The site on this Pseudomonas acyl carrier protein poses a mixed chemical problem: acidic side chains sit right beside exposed hydrophobic ones, along a helix and the loop leading into it. A binder has to cover the greasy patches without stranding the carboxylates between them. The binder here is a nanobody, numbered sequentially along its chain rather than by an antibody scheme. All structures and binding effects come from computation, not from experiment.

Target: MLLVGFSVRFETEGKVIELLSDYFSMDYGVIVLGSSLVEDLYVDSIELLEIVMMLNDAFGIVLPEREVANLRVVDDICCLVWAEQSLIDN

Starting nanobody: EVQLVESGGGLVQPGGSLRLSCTASGMISGKYLMGWYRQAPGNQRELAATISSHGYTLYADSVKGRFTISRDKNTVYLQMNSLKPEDTAVYYCHLLAIIRPGTTPDYWGQGTQVTVSS

Predicted complex (target, then binder):
Amino acid sequence: MLLVGFSVRFETEGKVIELLSDYFSMDYGVIVLGSSLVEDLYVDSIELLEIVMMLNDAFGIVLPEREVANLRVVDDICCLVWAEQSLIDN
Amino acid sequence: EVQLVESGGGLVQPGGSLRLSCTASGMISGKYLMGWYRQAPGNQRELAATISSHGYTLYADSVKGRFTISRDKNTVYLQMNSLKPEDTAVYYCHLLAIIRPGTTPDYWGQGTQVTVSS
């Protein structure tokens, strides 16, 4: 059903933002879907890998390394997590 | 400048246990991934387990539930339980760390042999 798909998407976005906010020690609302990983959050290569490991564990997924290399903004992370989560069909 | 000192390999019977350790000499940043890759004869080197400086872990599917990676300061430990003959390999300590902005060099230990044989 279309409503089920929208519900899972919003839950995924909310959880991703919550996890990132905790990772960077930022209050909720500071990180938004448009936040740039490099220019706004200053993510370095180790942090990116840690964030991927955190997301894999939290969602029970494995984010593809080639797609991780293309992440630029927070929304890219949400889309990738949602796509991988949909394949597992929690 | 960074050196990895490994220990703990050896010969063990199936079902046995071994504990590997690896210490990184020299200080880098507080952000790193450190862990173990393994290479059996005729195969490519593959990840076994890794842990980040913040405690996030990643395990190969083939070792989940049997291997546990942990860390204490600059030392990582790999507890290997319920060992199987297919775990036989040279285990290499691996460190991925930021030394300078814009670079993320990796470092490798010399490797330690783990042999699981009856």

Each trial edits the template, meaning the best design so far, and is compared with it.

## Trial 1: K31R, S52T, L96G

The nanobody's Lys31, in CDR1, forms salt bridges with the target's Asp44 and Glu47. Ser52, in CDR2, hydrogen-bonds to target Glu50, and Leu96, in CDR3, rests on target Ile46. The variant is less likely to bind, by the model, and has no reliable pose. Arginine keeps the charge and threonine the hydroxyl, but glycine removes a hydrophobic contact outright. That is a plausible cause, though the three edits cannot be separated.

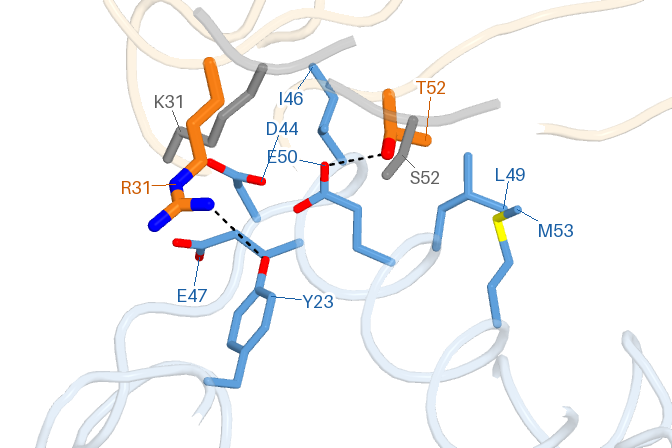
K31R and S52T near target Asp44, Glu47 and Glu50, with old side chains gray, new ones orange and target residues blue. Each close-up shows one of several predicted models, with close polar atoms joined by dashes; the description keeps to bonds found in a majority of the models.

## Trial 2: S52K, Y56P

Both edits fall in CDR2, where Ser52 bonds to target Glu50 and Tyr56 lies across target Tyr23, Glu50 and Met54. The pair comes out behind in the prediction, with no dependable placement. Lysine may be too long for the serine's spot, while proline gives up a broad aromatic surface and constrains the backbone.

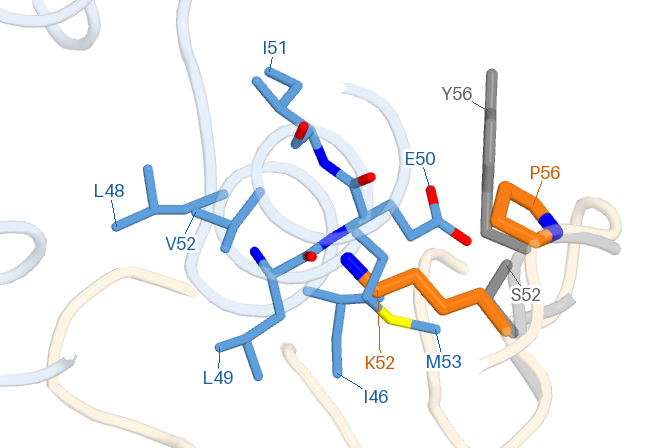
S52K and Y56P, overlaid on the template's pose, near target Leu49, Glu50 and Met53.

## Trial 3: H54K

His54, in CDR2, touches target Glu50 and hydrogen-bonds to it. The edit is expected to help, and Lys54 joins the template. Lysine still lies against Glu50 but loses the hydrogen bond, so the contacts alone do not explain the gain. A full positive charge probably suits this acidic surface better than a mostly neutral histidine.

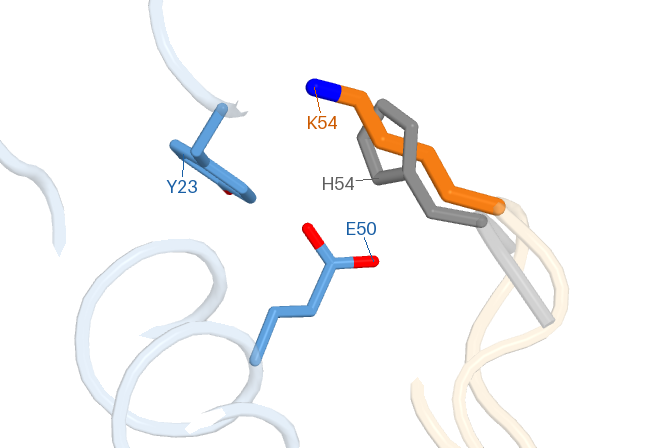
H54K with target Tyr23 and Glu50.

## Trial 4: L33F, Y56R

Leu33, in CDR1, sits on the target's Leu49 and Met53, and Tyr56 now spans target Tyr23, Glu50, Met53 and Met54. By the model, this variant is far less likely to bind, and its pose is uncertain. Phenylalanine may crowd the leucine's space, or arginine may be a poor cover for the methionines.

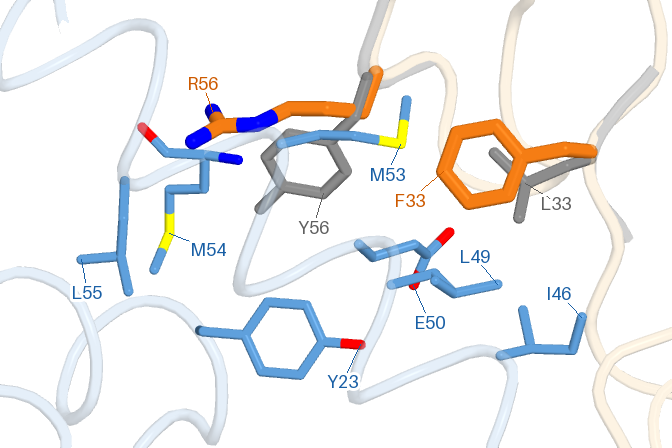
L33F and Y56R, overlaid on the template's pose, near target Tyr23, Leu49, Glu50, Met53 and Met54.

## Trial 5: K31L, L33F, T50L

Lys31 pairs with target Asp44 and Glu47, Leu33 covers target Leu49 and Met53, and Thr50, in CDR2, only grazes Met53. Together the edits are expected to hurt badly, and no convincing complex emerges. Leucine at 31 cannot form salt bridges, and the two bulkier side chains may add crowding near Met53.

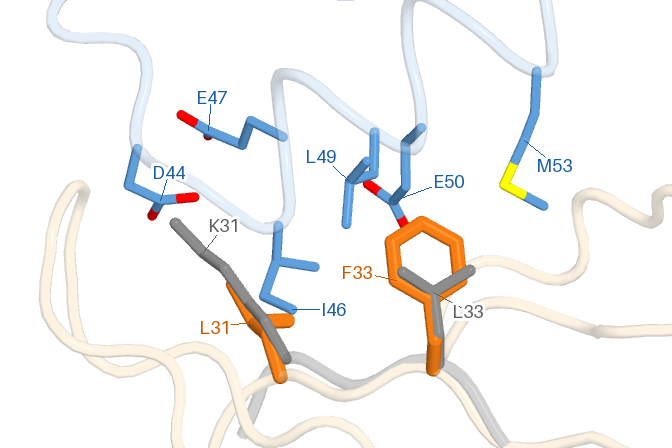
K31L and L33F, overlaid on the template's pose, near target Asp44, Glu47, Leu49 and Met53.

## Trial 6: S52R, Y56R

Ser52 and Tyr56 both meet target Glu50, and the tyrosine also reaches target Tyr23 and both methionines. The double arginine falls far behind in the prediction, without a settled pose. Positive charge alone is evidently not enough: it probably cannot replace a short hydrogen bond and a well-seated ring.

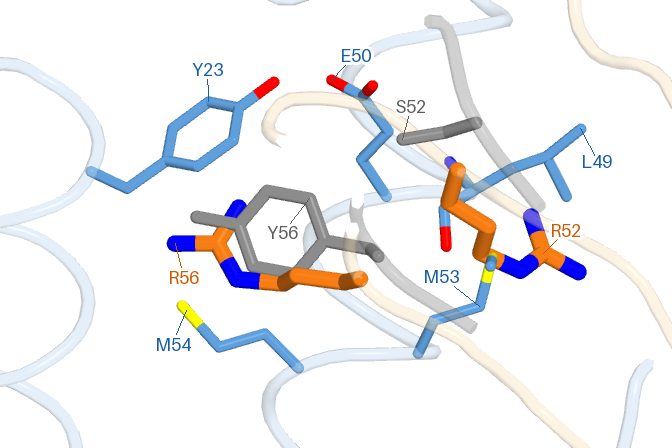
S52R and Y56R, overlaid on the template's pose, near target Tyr23, Glu50, Met53 and Met54.

## Trial 7: K31V, L33Y, L58V

Lys31 holds target Asp44 and Glu47, while Leu33 and CDR2's Leu58 share target Met53. The model makes this combination much less likely to bind and cannot place it reliably. It removes a charge, puts a large polar ring against a hydrophobic patch and shortens a contact, any of which could be responsible.

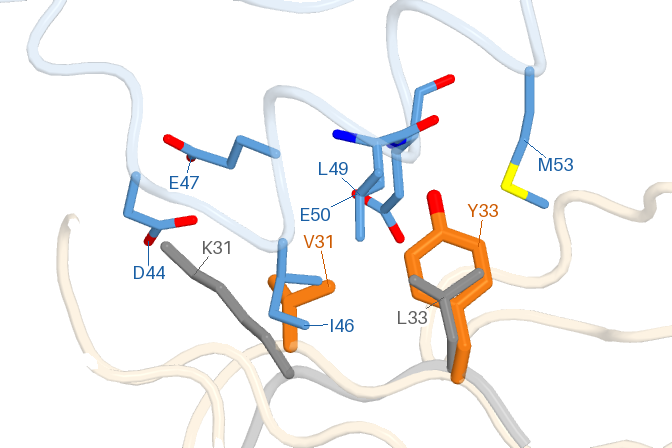
K31V and L33Y, overlaid on the template's pose, near target Asp44, Glu47, Leu49 and Met53.

## Trial 8: Y32F, A97V

Tyr32, in CDR1, and Ala97, in CDR3, each just brush target Ile46. The prediction puts the variant far behind, with an unreliable pose. Such faint contacts do not explain the loss; perhaps these residues support the shape of the nanobody's own loops.

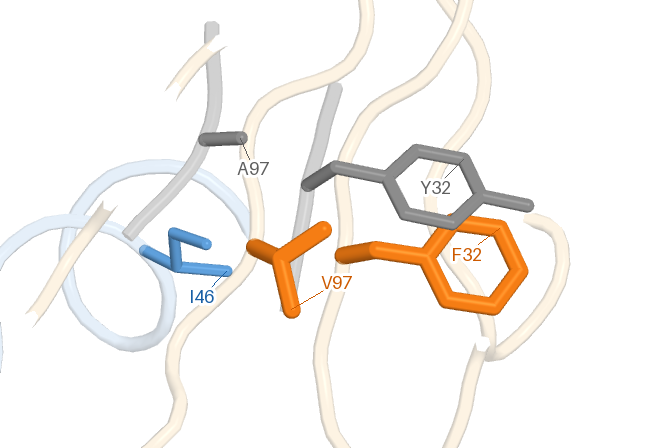
Y32F and A97V with target Ile46.

## Trial 9: L58Y, I98L

Leu58 touches target Met53, and Ile98, in CDR3, lies against target Asp44 and Ile46. This pair comes out ahead in the prediction, and both edits enter the template. Tyr58 stays on Met53. Leu98 keeps Asp44 but lets go of Ile46, and the nanobody's Thr104 loses its hydrogen bond to target Ser45. Aromatic rings pack well on methionine, which may outweigh those losses, but neither edit is tested alone.

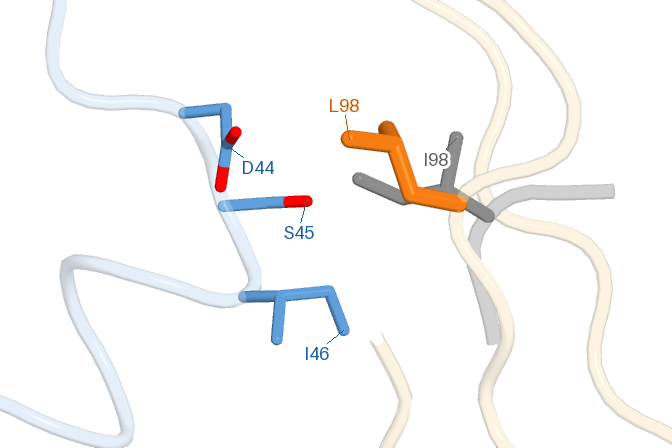
I98L with target Asp44, Ser45 and Ile46.

## Trial 10: T104H

Thr104, in CDR3, now makes only glancing contact with target Ser45 and Ile46. Histidine here is expected to hurt a great deal, and the pose becomes doubtful. Little direct contact is at stake, so the ring may instead crowd the start of the target helix or disturb CDR3.

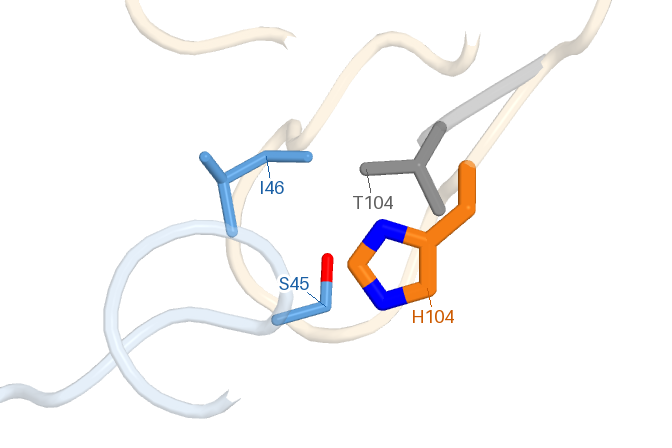
T104H, overlaid on the template's pose, with target Ser45 and Ile46.

## Trial 11: L33N

Leu33 covers the target's Leu49 and Met53. With asparagine, the nanobody is far less likely to bind, by the model, and finds no clear pose. The two side chains are similar in size, so polarity is the likely problem: an amide has no good partner on this patch.

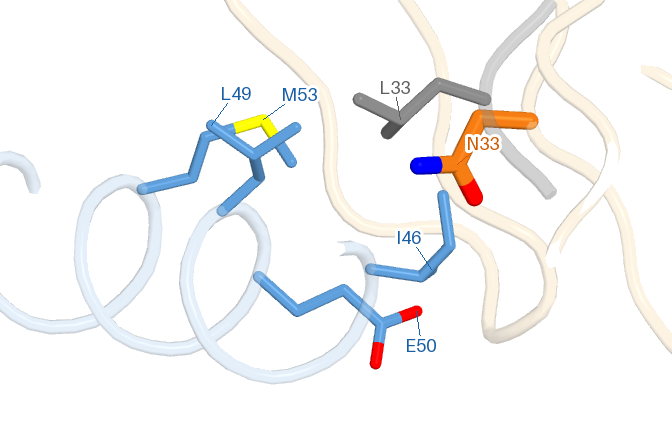
L33N, overlaid on the template's pose, near target Leu49 and Met53.

## Trial 12: K31F

Besides its salt bridges to target Asp44 and Glu47, Lys31 leans on target Ile46. This single edit lands far behind in the prediction, with no trustworthy complex. A ring could cover the isoleucine but offers the carboxylates no charge, which suggests that the salt bridges are central to this position.

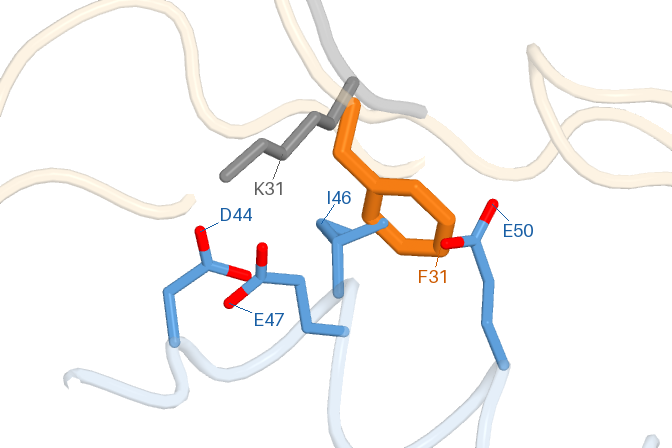
K31F, overlaid on the template's pose, near target Asp44, Ile46 and Glu47.

## Trial 13: K54R, T104V

Lys54 lies on target Glu50, and Thr104 skims target Ser45 and Ile46. The edits are expected to hurt. Arg54 leaves Glu50 for a hydrogen bond to target Tyr23 and a salt bridge with Glu47, while Val104 barely reaches Ile46. The new polar contacts may not repay leaving Glu50, or the cost may lie in losing the threonine hydroxyl.

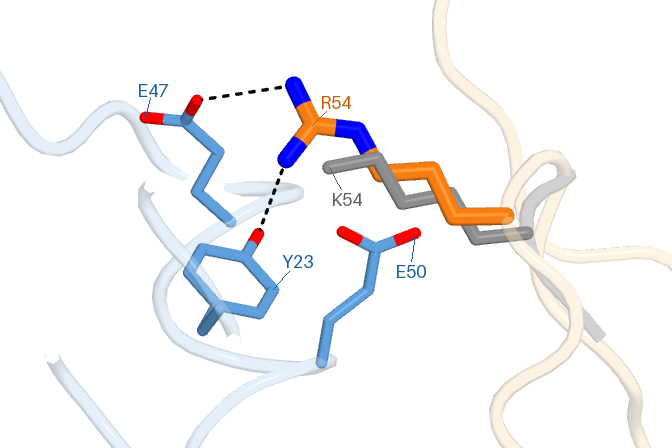
K54R with target Tyr23, Glu47 and Glu50.

## Trial 14: K54T

Lys54, resting against target Glu50, is edited alone. The variant is much less likely to bind, by the model, and lacks a reliable pose. Threonine is short and uncharged, so reach, charge or both probably matter here.

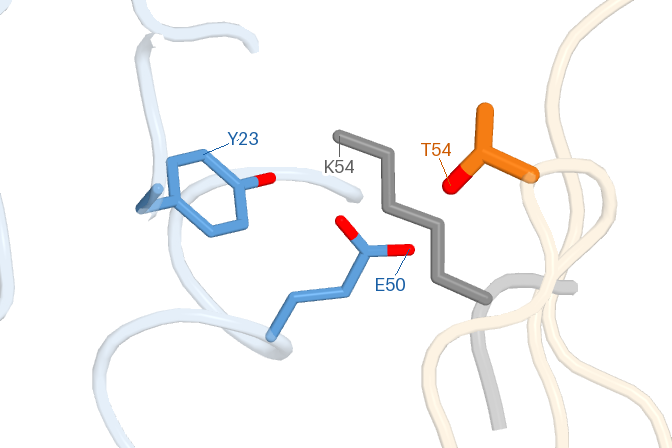
K54T with target Tyr23 and Glu50.

## Trial 15: L33H, Y56R, T57M

Leu33 and Tyr56 together cover target Leu49, Met53 and Met54, and Thr57, in CDR2, scarcely touches Met53. The set comes out far behind in the prediction, and its placement is uncertain. Making both covering residues more polar is the likeliest cause, although Met57 may contribute.

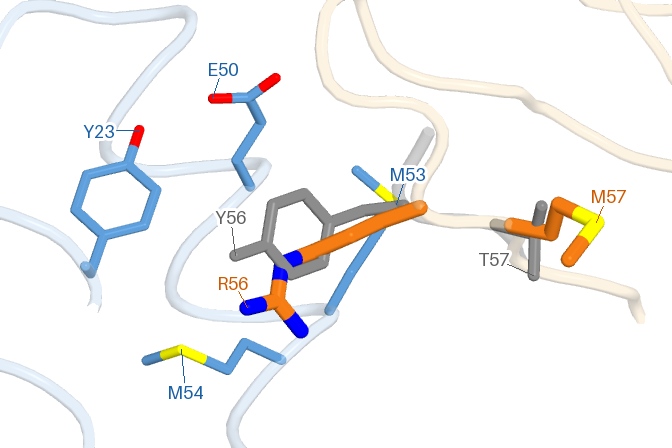
Y56R and T57M, overlaid on the template's pose, near target Tyr23, Glu50, Met53 and Met54.

## Trial 16: P101R, G102F, P105A

Pro101, Gly102 and Pro105 sit in CDR3, and none has a steady contact with the target. The edits are expected to help greatly, and all three pass into the template. Arg101 hydrogen-bonds to the backbone of target Val38 and Val43 and lies against Tyr42 and Asp44. Its own backbone bonds to both the backbone and the side chain of target Ser45. Phe102 settles on Val38, and the nanobody's Leu98 regains target Ile46, while Ala105 makes no lasting contact.

The gain probably comes from engaging more of the target's loop. Replacing proline frees a backbone NH and arginine adds further hydrogen-bond donors, while losing two prolines may let CDR3 reshape. No edit can be credited separately.

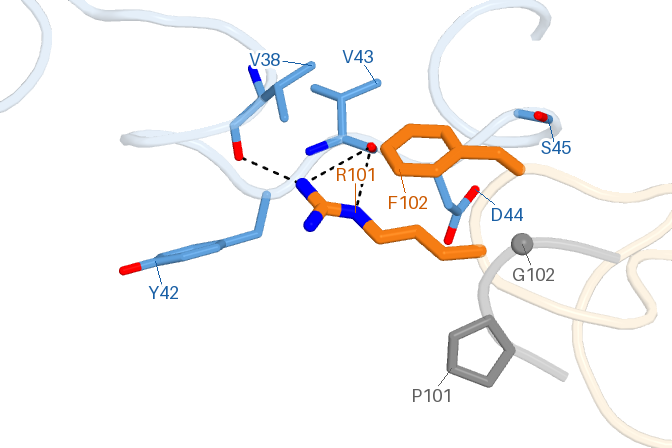
P101R and G102F with target Val38, Tyr42, Val43, Asp44 and Ser45.

## Trial 17: Y32K, Y56I, L98W

Tyr32 grazes target Ile46, Tyr56 spans target Tyr23, Glu50 and the methionines, and Leu98 sits on target Asp44 and Ile46. By the model, the variant is far less likely to bind, with no secure pose. Isoleucine may cover too little at 56 and tryptophan may be too bulky at 98; Lys32's share is unknown.

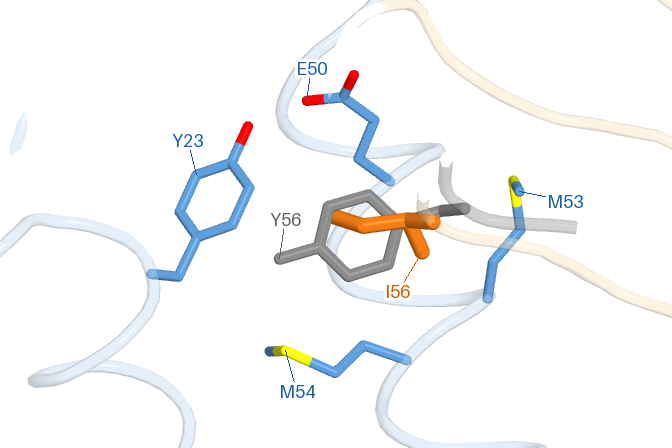
Y56I with target Tyr23, Glu50, Met53 and Met54.

## What the target wants

The best design is the template from trial 16, carrying H54K, L58Y, I98L, P101R, G102F and P105A. It comes out far ahead of the start in the prediction, and its modelled interface is a confident one.

Final nanobody: EVQLVESGGGLVQPGGSLRLSCTASGMISGKYLMGWYRQAPGNQRELAATISSKGYTYYADSVKGRFTISRDKNTVYLQMNSLKPEDTAVYYCHLLALIRRFTTADYWGQGTQVTVSS

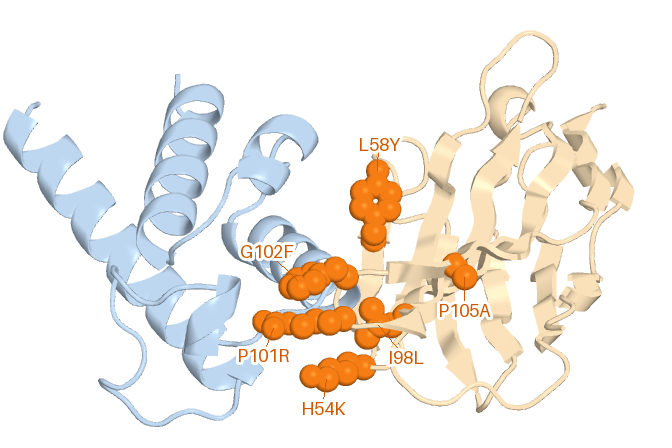
The final complex, with the target pale blue, the nanobody pale orange and side chains that differ from the start as orange spheres.

The predictions favor matching each patch with its own chemistry. For the target's acids, that means Lys31 between Asp44 and Glu47, with a small hydroxyl at 52 and a lysine at 54 beside Glu50. For its hydrophobic surface, it means Leu33 on Leu49 and Met53, tyrosines at 56 and 58 over the methionine region, and Leu96, Leu98 and Thr104 around Ile46. The largest predicted gain comes with a CDR3 that reaches the loop before the helix, with Arg101 bonding to its backbone and Phe102 covering Val38.

Single edits argue against an aromatic ring at 31, a polar side chain at 33, a short neutral one at 54 and histidine at 104. Every variant that replaces Ser52 or Tyr56 also falls behind, though always alongside other edits. The predictions favor keeping that core and adding contacts from loop positions that have none, rather than scattering positive charge or bulk over it.